# Changing a minibinder against a putative endoribonuclease L-PSP protein

The target was a putative endoribonuclease L-PSP protein, or possibly one domain of it: MSQAVIHNGTVYCSGALGIDPATSKFVDGGPYERTAQALRNLGAVLGAAGSGLDKAVKVTIFLSSMDHYADVNKAYAEAFTSDPKPCRTCVEVAKLPLDAEVEIELVAALV

The starting design was an 84-residue minibinder: DGDYTRIYAGFFPSKKNLPRLFLREYPDGRKAVVITYEEGDKIKARKAENEEELEKVFKEFEKKYEGFDYEEYLKRAKKLLKRA

Here is the predicted structure of the unmutated complex.
């Protein structure tokens, strides 16, 4: 499965979970730690595409519960420190893969 | 051609803060190994398209990163470049 594809100067990333890519297991902790890990994973994928989190244009956050919102938002704010910030949508869903608490996908520019 | 440049996972070492490897595959079938690393708060990348470039890049990283296993990275990267 592709981690990302690049088309017409735009990078489309597969959704990331709070999984340590070396072990394929969720990192210890809760939604805060798992959001931080998901964003680190996406940052590496974007780097491999020639982009970065600072070039994100749209971020979509899927939550298993809106009870996670505060912790997720805290980790998110620590990762997206450059201006301008990307557009963002955050929604609660019935269920995520592997019973994850958070999944994040994003679209970024190459320039 | 309606295909896209694709980014695939390559090698993610267990030791924290070591560089990660990805495979970049272009629409025309060319391949590059991309090594991503953190420098301060930024993620940076280096690209290598053949064994000579891999050796050069990984010798630099071996000097820079404690615990960087040159032989493991080179073995993994060569395998990525030979992937169908």
């Amino acid at each position: 499965m592709s981690q990302a594809v690049i088309h017409n100067g735009t990078v489309y990333c597969s959704g990331a979970l709070g999984i340590d890519p070396a072990t394929s297991k969720f990192v210890d902790g809760g939604p805060y730690e798992r959001t931080a890990q998901a964003l680190r994973n996406l940052g590496a994928v974007l780097g491999a595409a020639g982009s970065g989190l600072d070039k994100a244009v749209k971020v979509t956050i899927f939550l298993s519960s809106m009870d996670h919102y505060a912790d997720v938002n805290k980790a998110y704010a620590e990762a997206f420190t450059s201006d301008p910030k990307p557009c963002r949508t955050c929604v609660e869903v019935a269920k995520l893969p592997l019973d994850a608490e958070v999944e994040i996908e994003l679209v970024a520019a190459l320039v | 051609d309606g295909d896209y440049t694709r980014i695939y996972a390559g090698f993610f070492p267990s030791k924290k803060n070591l560089p990660r490897l990805f495979l970049r595959e272009y629409p025309d079938g060319r391949k590059a190994v991309v090594i991503t690393y953190e420098e301060g708060d930024k993620i940076k990348a280096r690209k290598a398209e053949n064994e000579e470039e891999l050796e050069k890049v990984f010798k630099e990283f071996e000097k820079k990163y404690e615990g960087f296993d040159y032989e493991e990275y080179l073995k993994r990267a060569k395998k990525l470049l030979k992937r169908a």

Let's look first at the site. The binder's first strand paired, backbone to backbone, with a target strand running from Gln3 to His7. Its other strands lay across a target helix that presented small residues, Gly43, Ala44, Val45, Gly47, Ala48 and Ala49, with polar Arg40 and Asn41 at one end. Nearby, a target loop offered Pro21.

Every gain, loss and tie described here was a computational estimate, as was every structure, and none was measured. Each trial made two changes to the working design, meaning the best binder so far.

## Trial 1: Ile7His and Phe22Ile

Ile7, on the binder's first strand, made backbone hydrogen bonds with target Gln3 and Ala4 and nestled against Ala4, Ala48 and Ala49. Phe22, on its second strand, covered target Ala44, Val45 and Ala48.

The variant scored far below the starting design and was dropped. It had no reliable pose to inspect, though a polar ring and a smaller side chain may have suited this nonpolar patch badly.

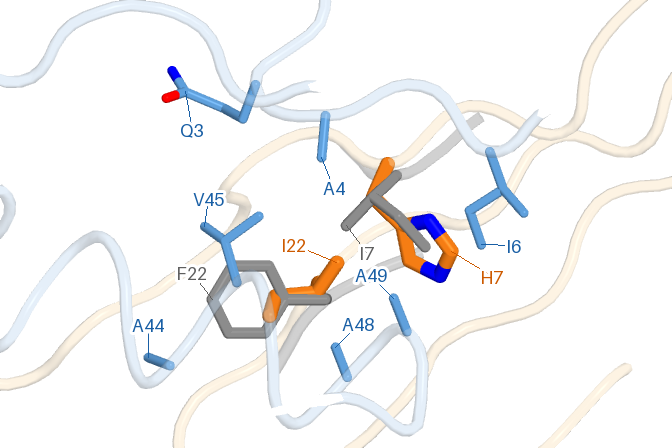
Ile7His and Phe22Ile near target Ala4, Val45 and Ala48, with old side chains gray, new ones orange and target residues blue. The close-ups each come from a single predicted structure, whose polar contacts are dashed; only those that persist from model to model count as bonds in the text.

## Trial 2: Tyr4Ala and Tyr8His

In the binder's opening loop, Tyr4 leaned on target His7, while Tyr8, on its first strand, met target Met1 and Ser2.

The pair was predicted to be neutral and was not kept. The alanine still reached target His7, and the histidine retained only Ser2. Neither tyrosine seemed essential.

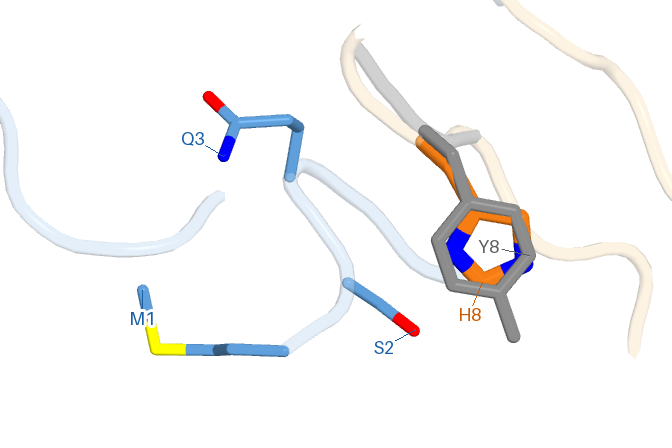
Tyr8His beside target Met1, Ser2 and Gln3.

## Trial 3: Tyr4Val and Phe22Lys

Recall that binder Tyr4 touched target His7, and binder Phe22 lay over target Ala44, Val45 and Ala48.

By the model, this variant was less likely to bind, so the starting design stayed. The valine touched target Val5 and His7. The lysine kept the helix contacts and hydrogen-bonded to target Gln3, but binder Arg20 lost target Asn41 and Ala44. A charge on that nonpolar surface may have cost more than the new bond repaid.

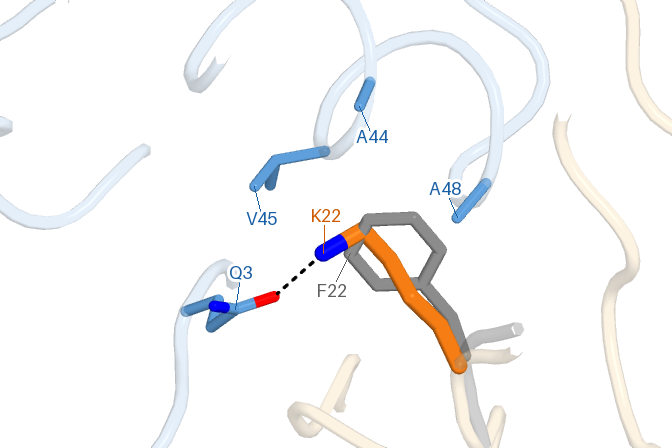
Phe22Lys among target Gln3, Ala44, Val45 and Ala48.

## Trial 4: Thr36Val and Glu38Trp

Now to the binder's third strand, where Thr36 rested on target Gly47 and Ala48, and Glu38 had no consistent partner.

The result was a better predicted binder, and it became the working design. The valine sat on target Ala44 and Ala48, and the tryptophan on Arg40 and Ala44. An indole can lie along an arginine while covering a neighboring methyl group, so broader nonpolar burial plausibly helped, though the credit belonged to the pair.

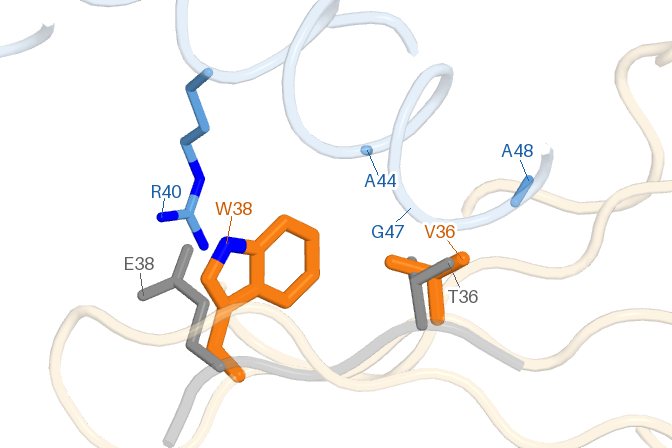
Thr36Val and Glu38Trp with target Arg40, Ala44, Gly47 and Ala48.

## Trial 5: Ile7Leu and Ala9Ser

On the binder's first strand, Ile7 fitted against target Ala4, Ala48 and Ala49, and Ala9 touched target Gln3.

These changes were predicted to be deleterious and were discarded. The leucine preserved the backbone pairing but packed against target Ile6 in place of Ala4, and the serine hydrogen-bonded to target Gln3. Binder Arg24 lost its bond to target Ala48. Perhaps isoleucine, branched close to the backbone, suited this strand better.

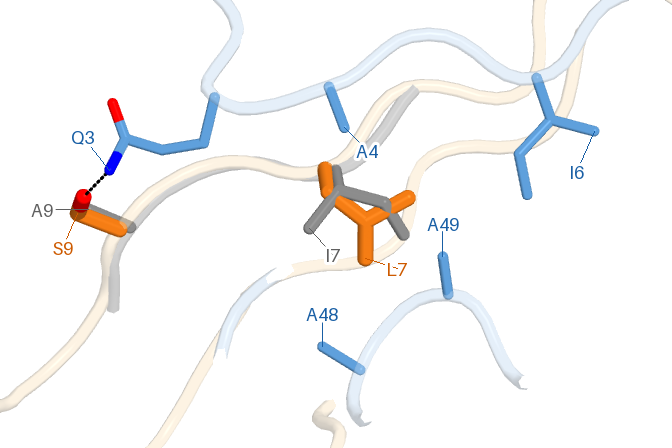
Ile7Leu and Ala9Ser near target Gln3, Ala4, Ile6 and Ala48.

## Trial 6: Phe22Met and Ile43Val

Binder Phe22 covered target Ala44, Val45 and Ala48, while Ile43, on the binder's fourth strand, met target Gly43.

The variant scored about level with the working design, which was retained. The methionine touched target Gln3, Val45 and Ala48, and the valine still met Gly43. A flexible nonpolar chain could apparently stand in for the ring.

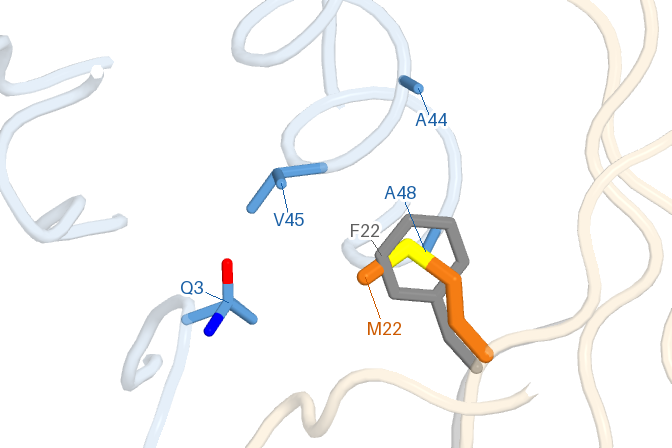
Phe22Met with target Gln3, Ala44, Val45 and Ala48.

## Trial 7: Phe12Met and Phe22Tyr

Here were two binder phenylalanines: Phe12 in a loop against target Pro21, and Phe22 over target Ala44, Val45 and Ala48.

The model judged this variant more likely to bind, and both changes were carried forward. Each new residue kept its predecessor's partners, so the contacts explained neither the gain nor which change produced it.

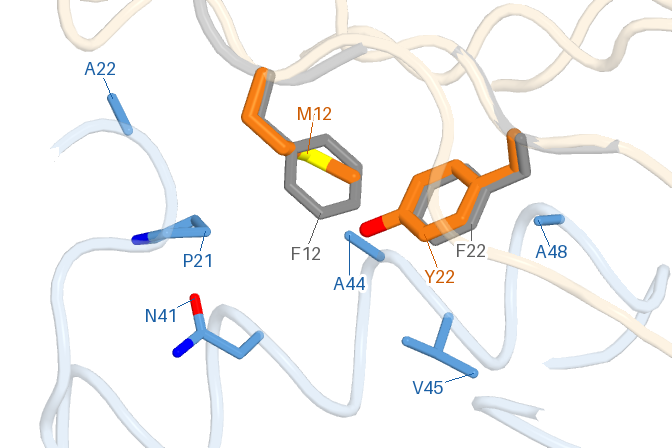
Phe12Met and Phe22Tyr near target Pro21, Ala44, Val45 and Ala48.

## Trial 8: Met12Asp and Arg20Asp

Binder Met12 rested on target Pro21. Arg20, on the binder's second strand, hydrogen-bonded to target Asn41 and lay against Ala44, but also sat near the like charge of target Arg40.

This was a far poorer predicted binder, and it was set aside. Binder Asp12 still met target Pro21, but binder Asp20 only grazed target Ala44 and formed no salt bridge. Arginine's reach may have mattered more than relief from repulsion.

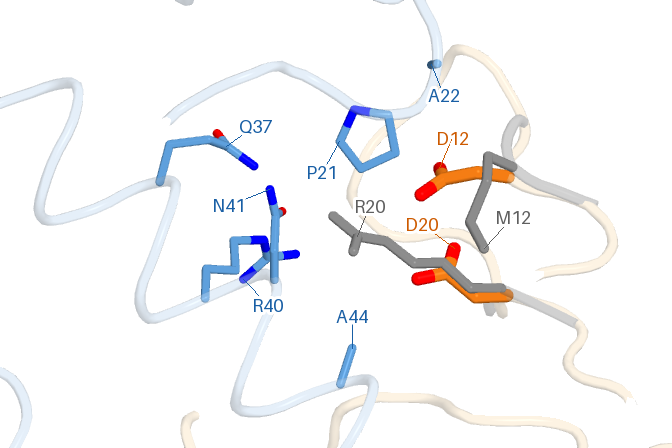
Met12Asp and Arg20Asp near target Pro21, Arg40, Asn41 and Ala44.

## Trial 9: Arg20Ala and Arg24Lys

Both arginines belonged to the binder's second strand. Arg20 engaged target Asn41 and Ala44, whereas Arg24 by now only brushed target Ala48, Ala49 and Gly50.

The pair scored below the working design and went no further. The alanine had no lasting contact, and the lysine skimmed target Ile6, Ala48 and Ala49. Losing the bond to target Asn41 was again a plausible cost.

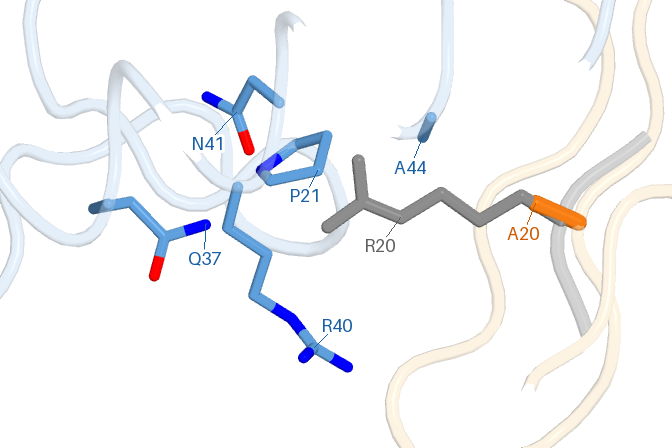
Arg20Ala with target Arg40, Asn41 and Ala44.

## Trial 10: Val36Thr and Trp38Glu

This trial restored the binder's original third strand. Val36 had covered target Ala44 and Ala48, and Trp38 had covered target Arg40 and Ala44.

The reversal was predicted to be deleterious, so valine and tryptophan stayed. The threonine touched only target Ala48, while the glutamate formed a salt bridge with target Arg40. That charge pair was apparently worth less than nonpolar cover over the helix, in agreement with trial 4.

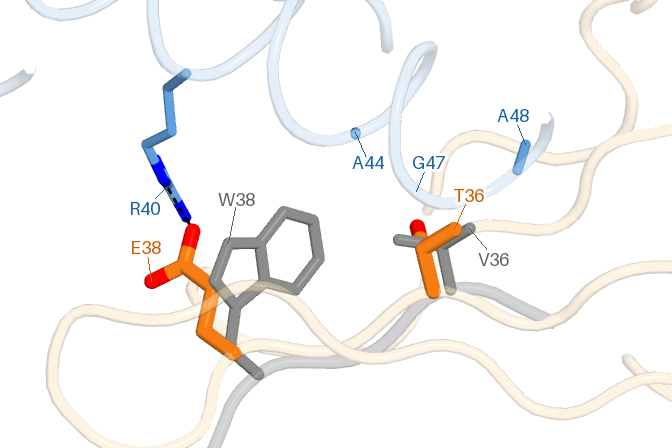
Val36Thr and Trp38Glu beside target Arg40, Ala44 and Ala48.

## Trial 11: Trp38Tyr and Ala45Val

Binder Trp38 spanned target Arg40 and Ala44. On the binder's fourth strand, Ala45 scarcely reached target Gly47.

A poorer predicted binder resulted, leaving the working design in place. The valine did settle against target Gly47, but the tyrosine made only glancing contact with Arg40 and Ala44. This suggested that ring size mattered, although the valine could also have been a burden.

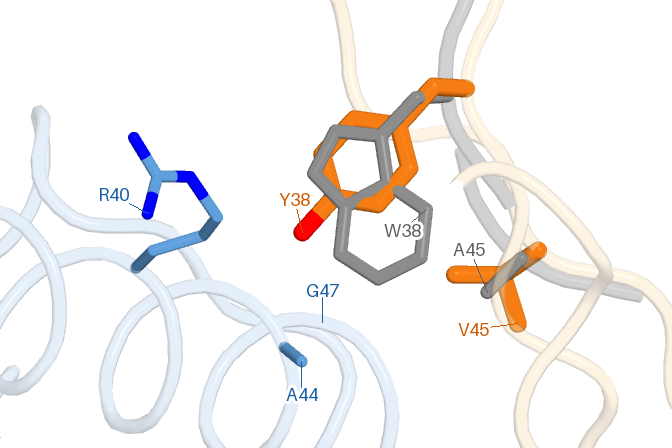
Trp38Tyr and Ala45Val with target Arg40, Ala44 and Gly47.

## Trial 12: Ile7Trp and Trp38Gln

Binder Ile7 sat among target Ala4, Ala48 and Ala49, and binder Trp38 against target Arg40 and Ala44.

By the model, the variant was far less likely to bind, and it was rejected. The new tryptophan kept the old contacts and added target Ile6, but binder Arg6 lost target Ser2 and Val5, and binder Tyr8 also lost Ser2. The glutamine found no stable partner. Bulk probably disturbed the first strand just as the helix lost cover.

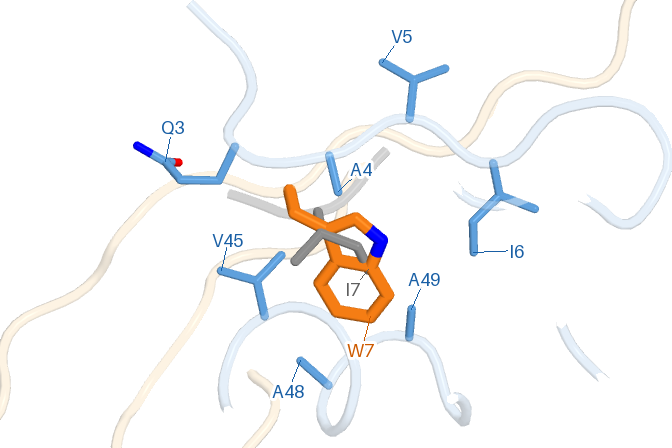
Ile7Trp among target Ala4, Ile6, Ala48 and Ala49.

## Trial 13: Arg20Lys and Ala45Glu

Binder Arg20 bonded to target Asn41 and lay on Ala44, while binder Ala45 just brushed target Gly47.

This pair scored far below the working design and was not adopted. The lysine merely grazed target Pro21, and the glutamate skimmed target Gly47, Ala48 and Gly50. Positive charge alone seemed no substitute for arginine's hydrogen-bonding group, though an acid near the helix's C-terminal end may also have hurt.

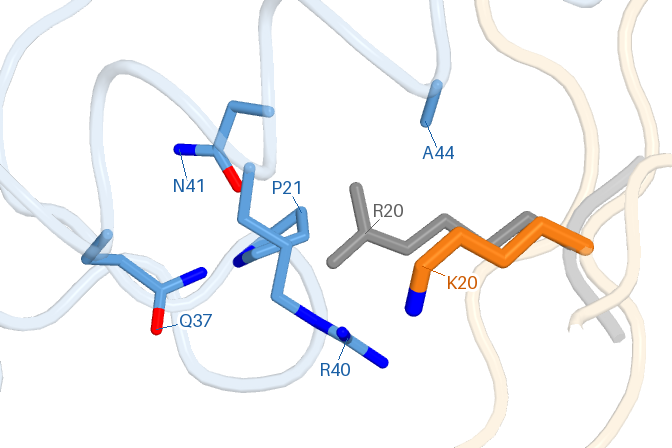
Arg20Lys near target Pro21, Arg40 and Asn41.

## Trial 14: Arg6Lys and Ile7Arg

Back on the binder's first strand, Arg6 hydrogen-bonded to target Ser2 and touched Val5. Binder Ile7 paired with target Gln3 and Ala4, its side chain among the alanines.

The changes were predicted to be strongly deleterious, and neither was kept. Both new residues touched the target's N-terminal stretch only faintly, and binder Tyr8 and Ala9 lost their contacts too. The charge at position 7 likely could not be buried, loosening the strand.

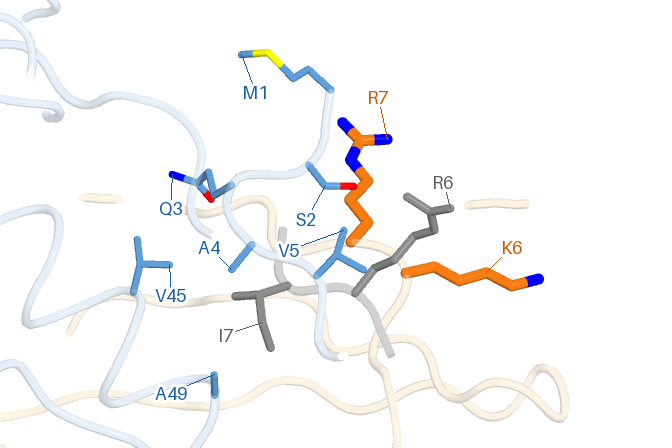
Arg6Lys and Ile7Arg beside target Ser2, Gln3, Ala4 and Val5.

## Trial 15: Tyr22Leu and Lys79Glu

Binder Tyr22 covered target Ala44, Val45 and Ala48. Lys79, in the binder's second helix, had no regular target contact.

The variant was a poorer predicted binder, so the working design stood. The glutamate stayed off the interface, and the leucine held target Val45 and Ala48 but lost Ala44. Methionine had lost that contact without evident penalty in trial 6, so leucine's shape or the charge reversal may have been responsible.

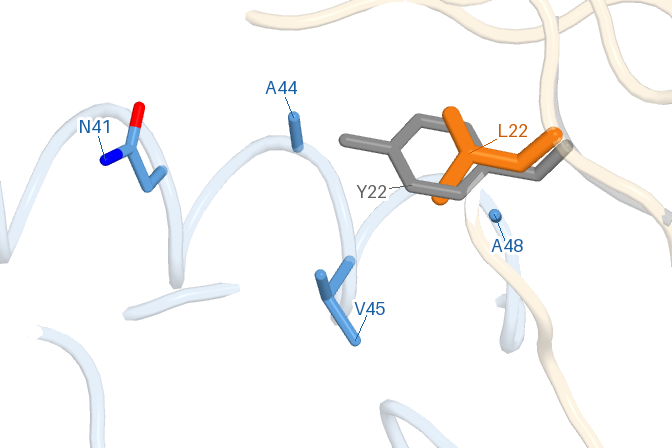
Tyr22Leu with target Asn41, Ala44, Val45 and Ala48.

## Trial 16: Arg6Phe and Ile43Leu

Binder Arg6 engaged target Ser2 and Val5, and binder Ile43 rested on target Gly43.

The prediction was neutral, and the working design was unchanged. The phenylalanine kept target Val5 without the Ser2 bond, while the leucine reached target Gly43 and Ala44. That bond was perhaps dispensable, or else offset by the added contacts.

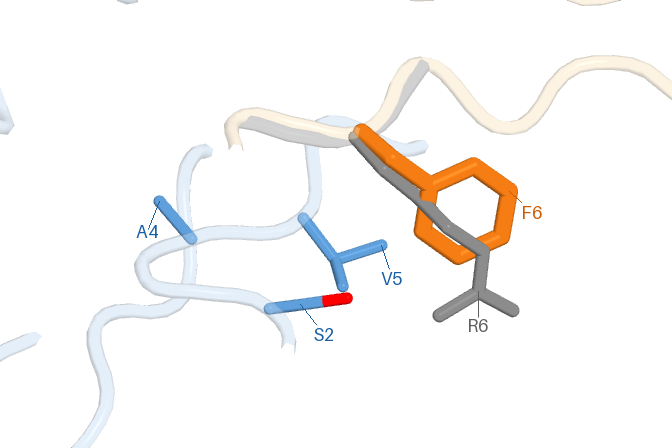
Arg6Phe beside target Ser2, Ala4 and Val5.

## Trial 17: Met12Lys and Pro13Ser

These were neighbors in a binder loop, with Met12 against target Pro21 and Pro13 lightly touching target Ala22.

The variant scored below the working design and was dropped. Both contacts persisted, so they offered no explanation. Possibly lysine suited the target's proline ring less well, or serine left the loop too flexible.

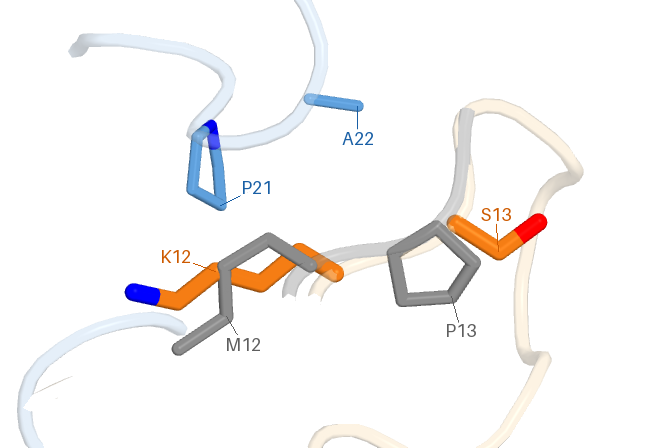
Met12Lys and Pro13Ser near target Pro21 and Ala22.

## Trial 18: Ala9Leu and Tyr22Glu

Binder Ala9 met target Gln3, and binder Tyr22 lay across target Ala44, Val45 and Ala48.

The model found this variant far less likely to bind, and it was discarded. It could not be placed on the target with confidence. A carboxylate on the nonpolar patch was one suspect, and crowding by the leucine another.

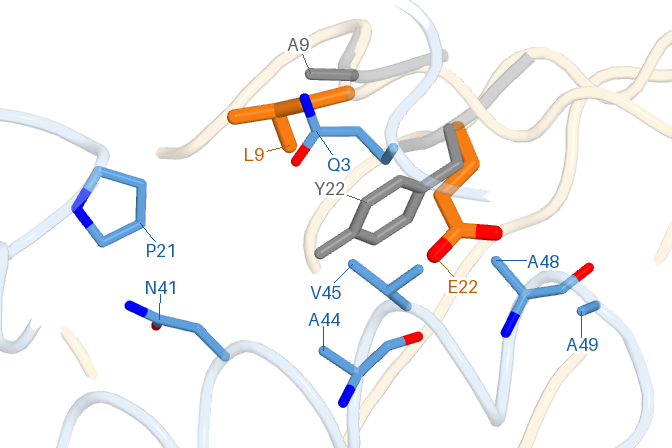
Ala9Leu and Tyr22Glu, laid onto the working design's pose, near target Gln3, Ala44, Val45 and Ala48.

## Trial 19: Arg6His and Phe68Leu

Binder Arg6 bonded to target Ser2 and leaned on Val5, whereas Phe68, in a binder loop, had no persistent target partner.

The pair was predicted to be beneficial, and both changes entered the working design. The histidine kept both of arginine's interactions, and the leucine remained off the interface, so the contacts left the gain unexplained.

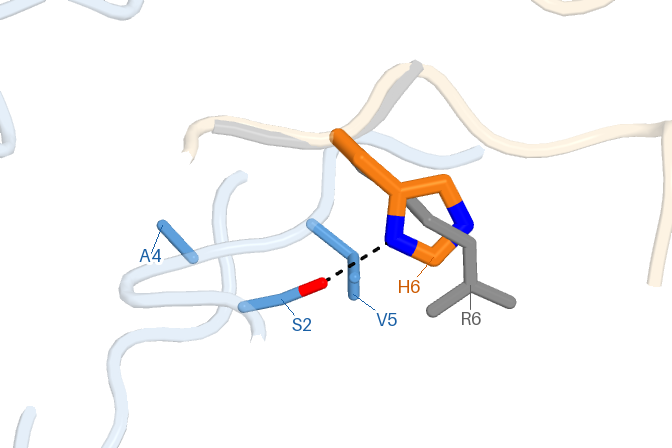
Arg6His beside target Ser2, Ala4 and Val5.

## What this target wants from a binder

The best design came from trial 19 and carried Arg6His, Phe12Met, Phe22Tyr, Thr36Val, Glu38Trp and Phe68Leu. It scored far above the start, with a confidently predicted interface.

Its sequence was: DGDYTHIYAGFMPSKKNLPRLYLREYPDGRKAVVIVYWEGDKIKARKAENEEELEKVFKEFEKKYEGLDYEEYLKRAKKLLKRA

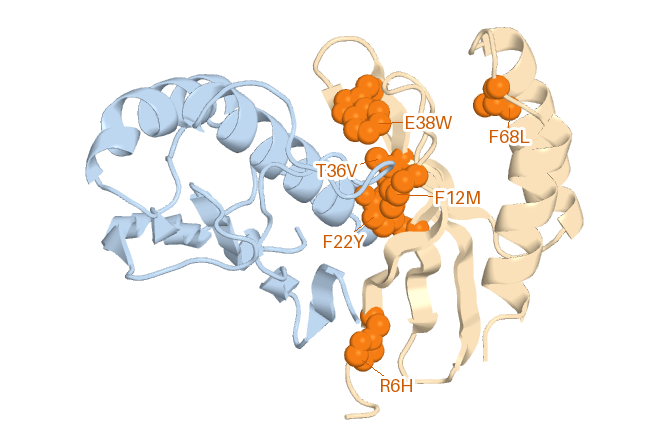
The final complex, with the target pale blue, the binder pale orange and side chains that differ from the start as orange spheres.

So what should you take away, remembering that changes always came in pairs? The predictions favored a binder strand paired with the target's through the backbones of binder Thr5 and Ile7, with that isoleucine tucked among target Ala4, Ala48 and Ala49. Binder positions 4, 6 and 8 appeared more forgiving.

Because the target helix offered mostly small side chains, the predictions favored a binder that supplied the bulk. That meant tyrosine at binder position 22, with phenylalanine or methionine also workable, and valine at 36 alongside tryptophan at 38. They also favored arginine at binder position 20, reaching target Asn41, and a nonpolar residue such as methionine at 12, against target Pro21.

The things to avoid, by the model, were charge at binder positions 7 and 22, a bulkier or differently branched residue at 7, and shorter side chains at 20 and 38. On this surface, a new hydrogen bond or salt bridge did not appear to repay the loss of well-fitted nonpolar contact.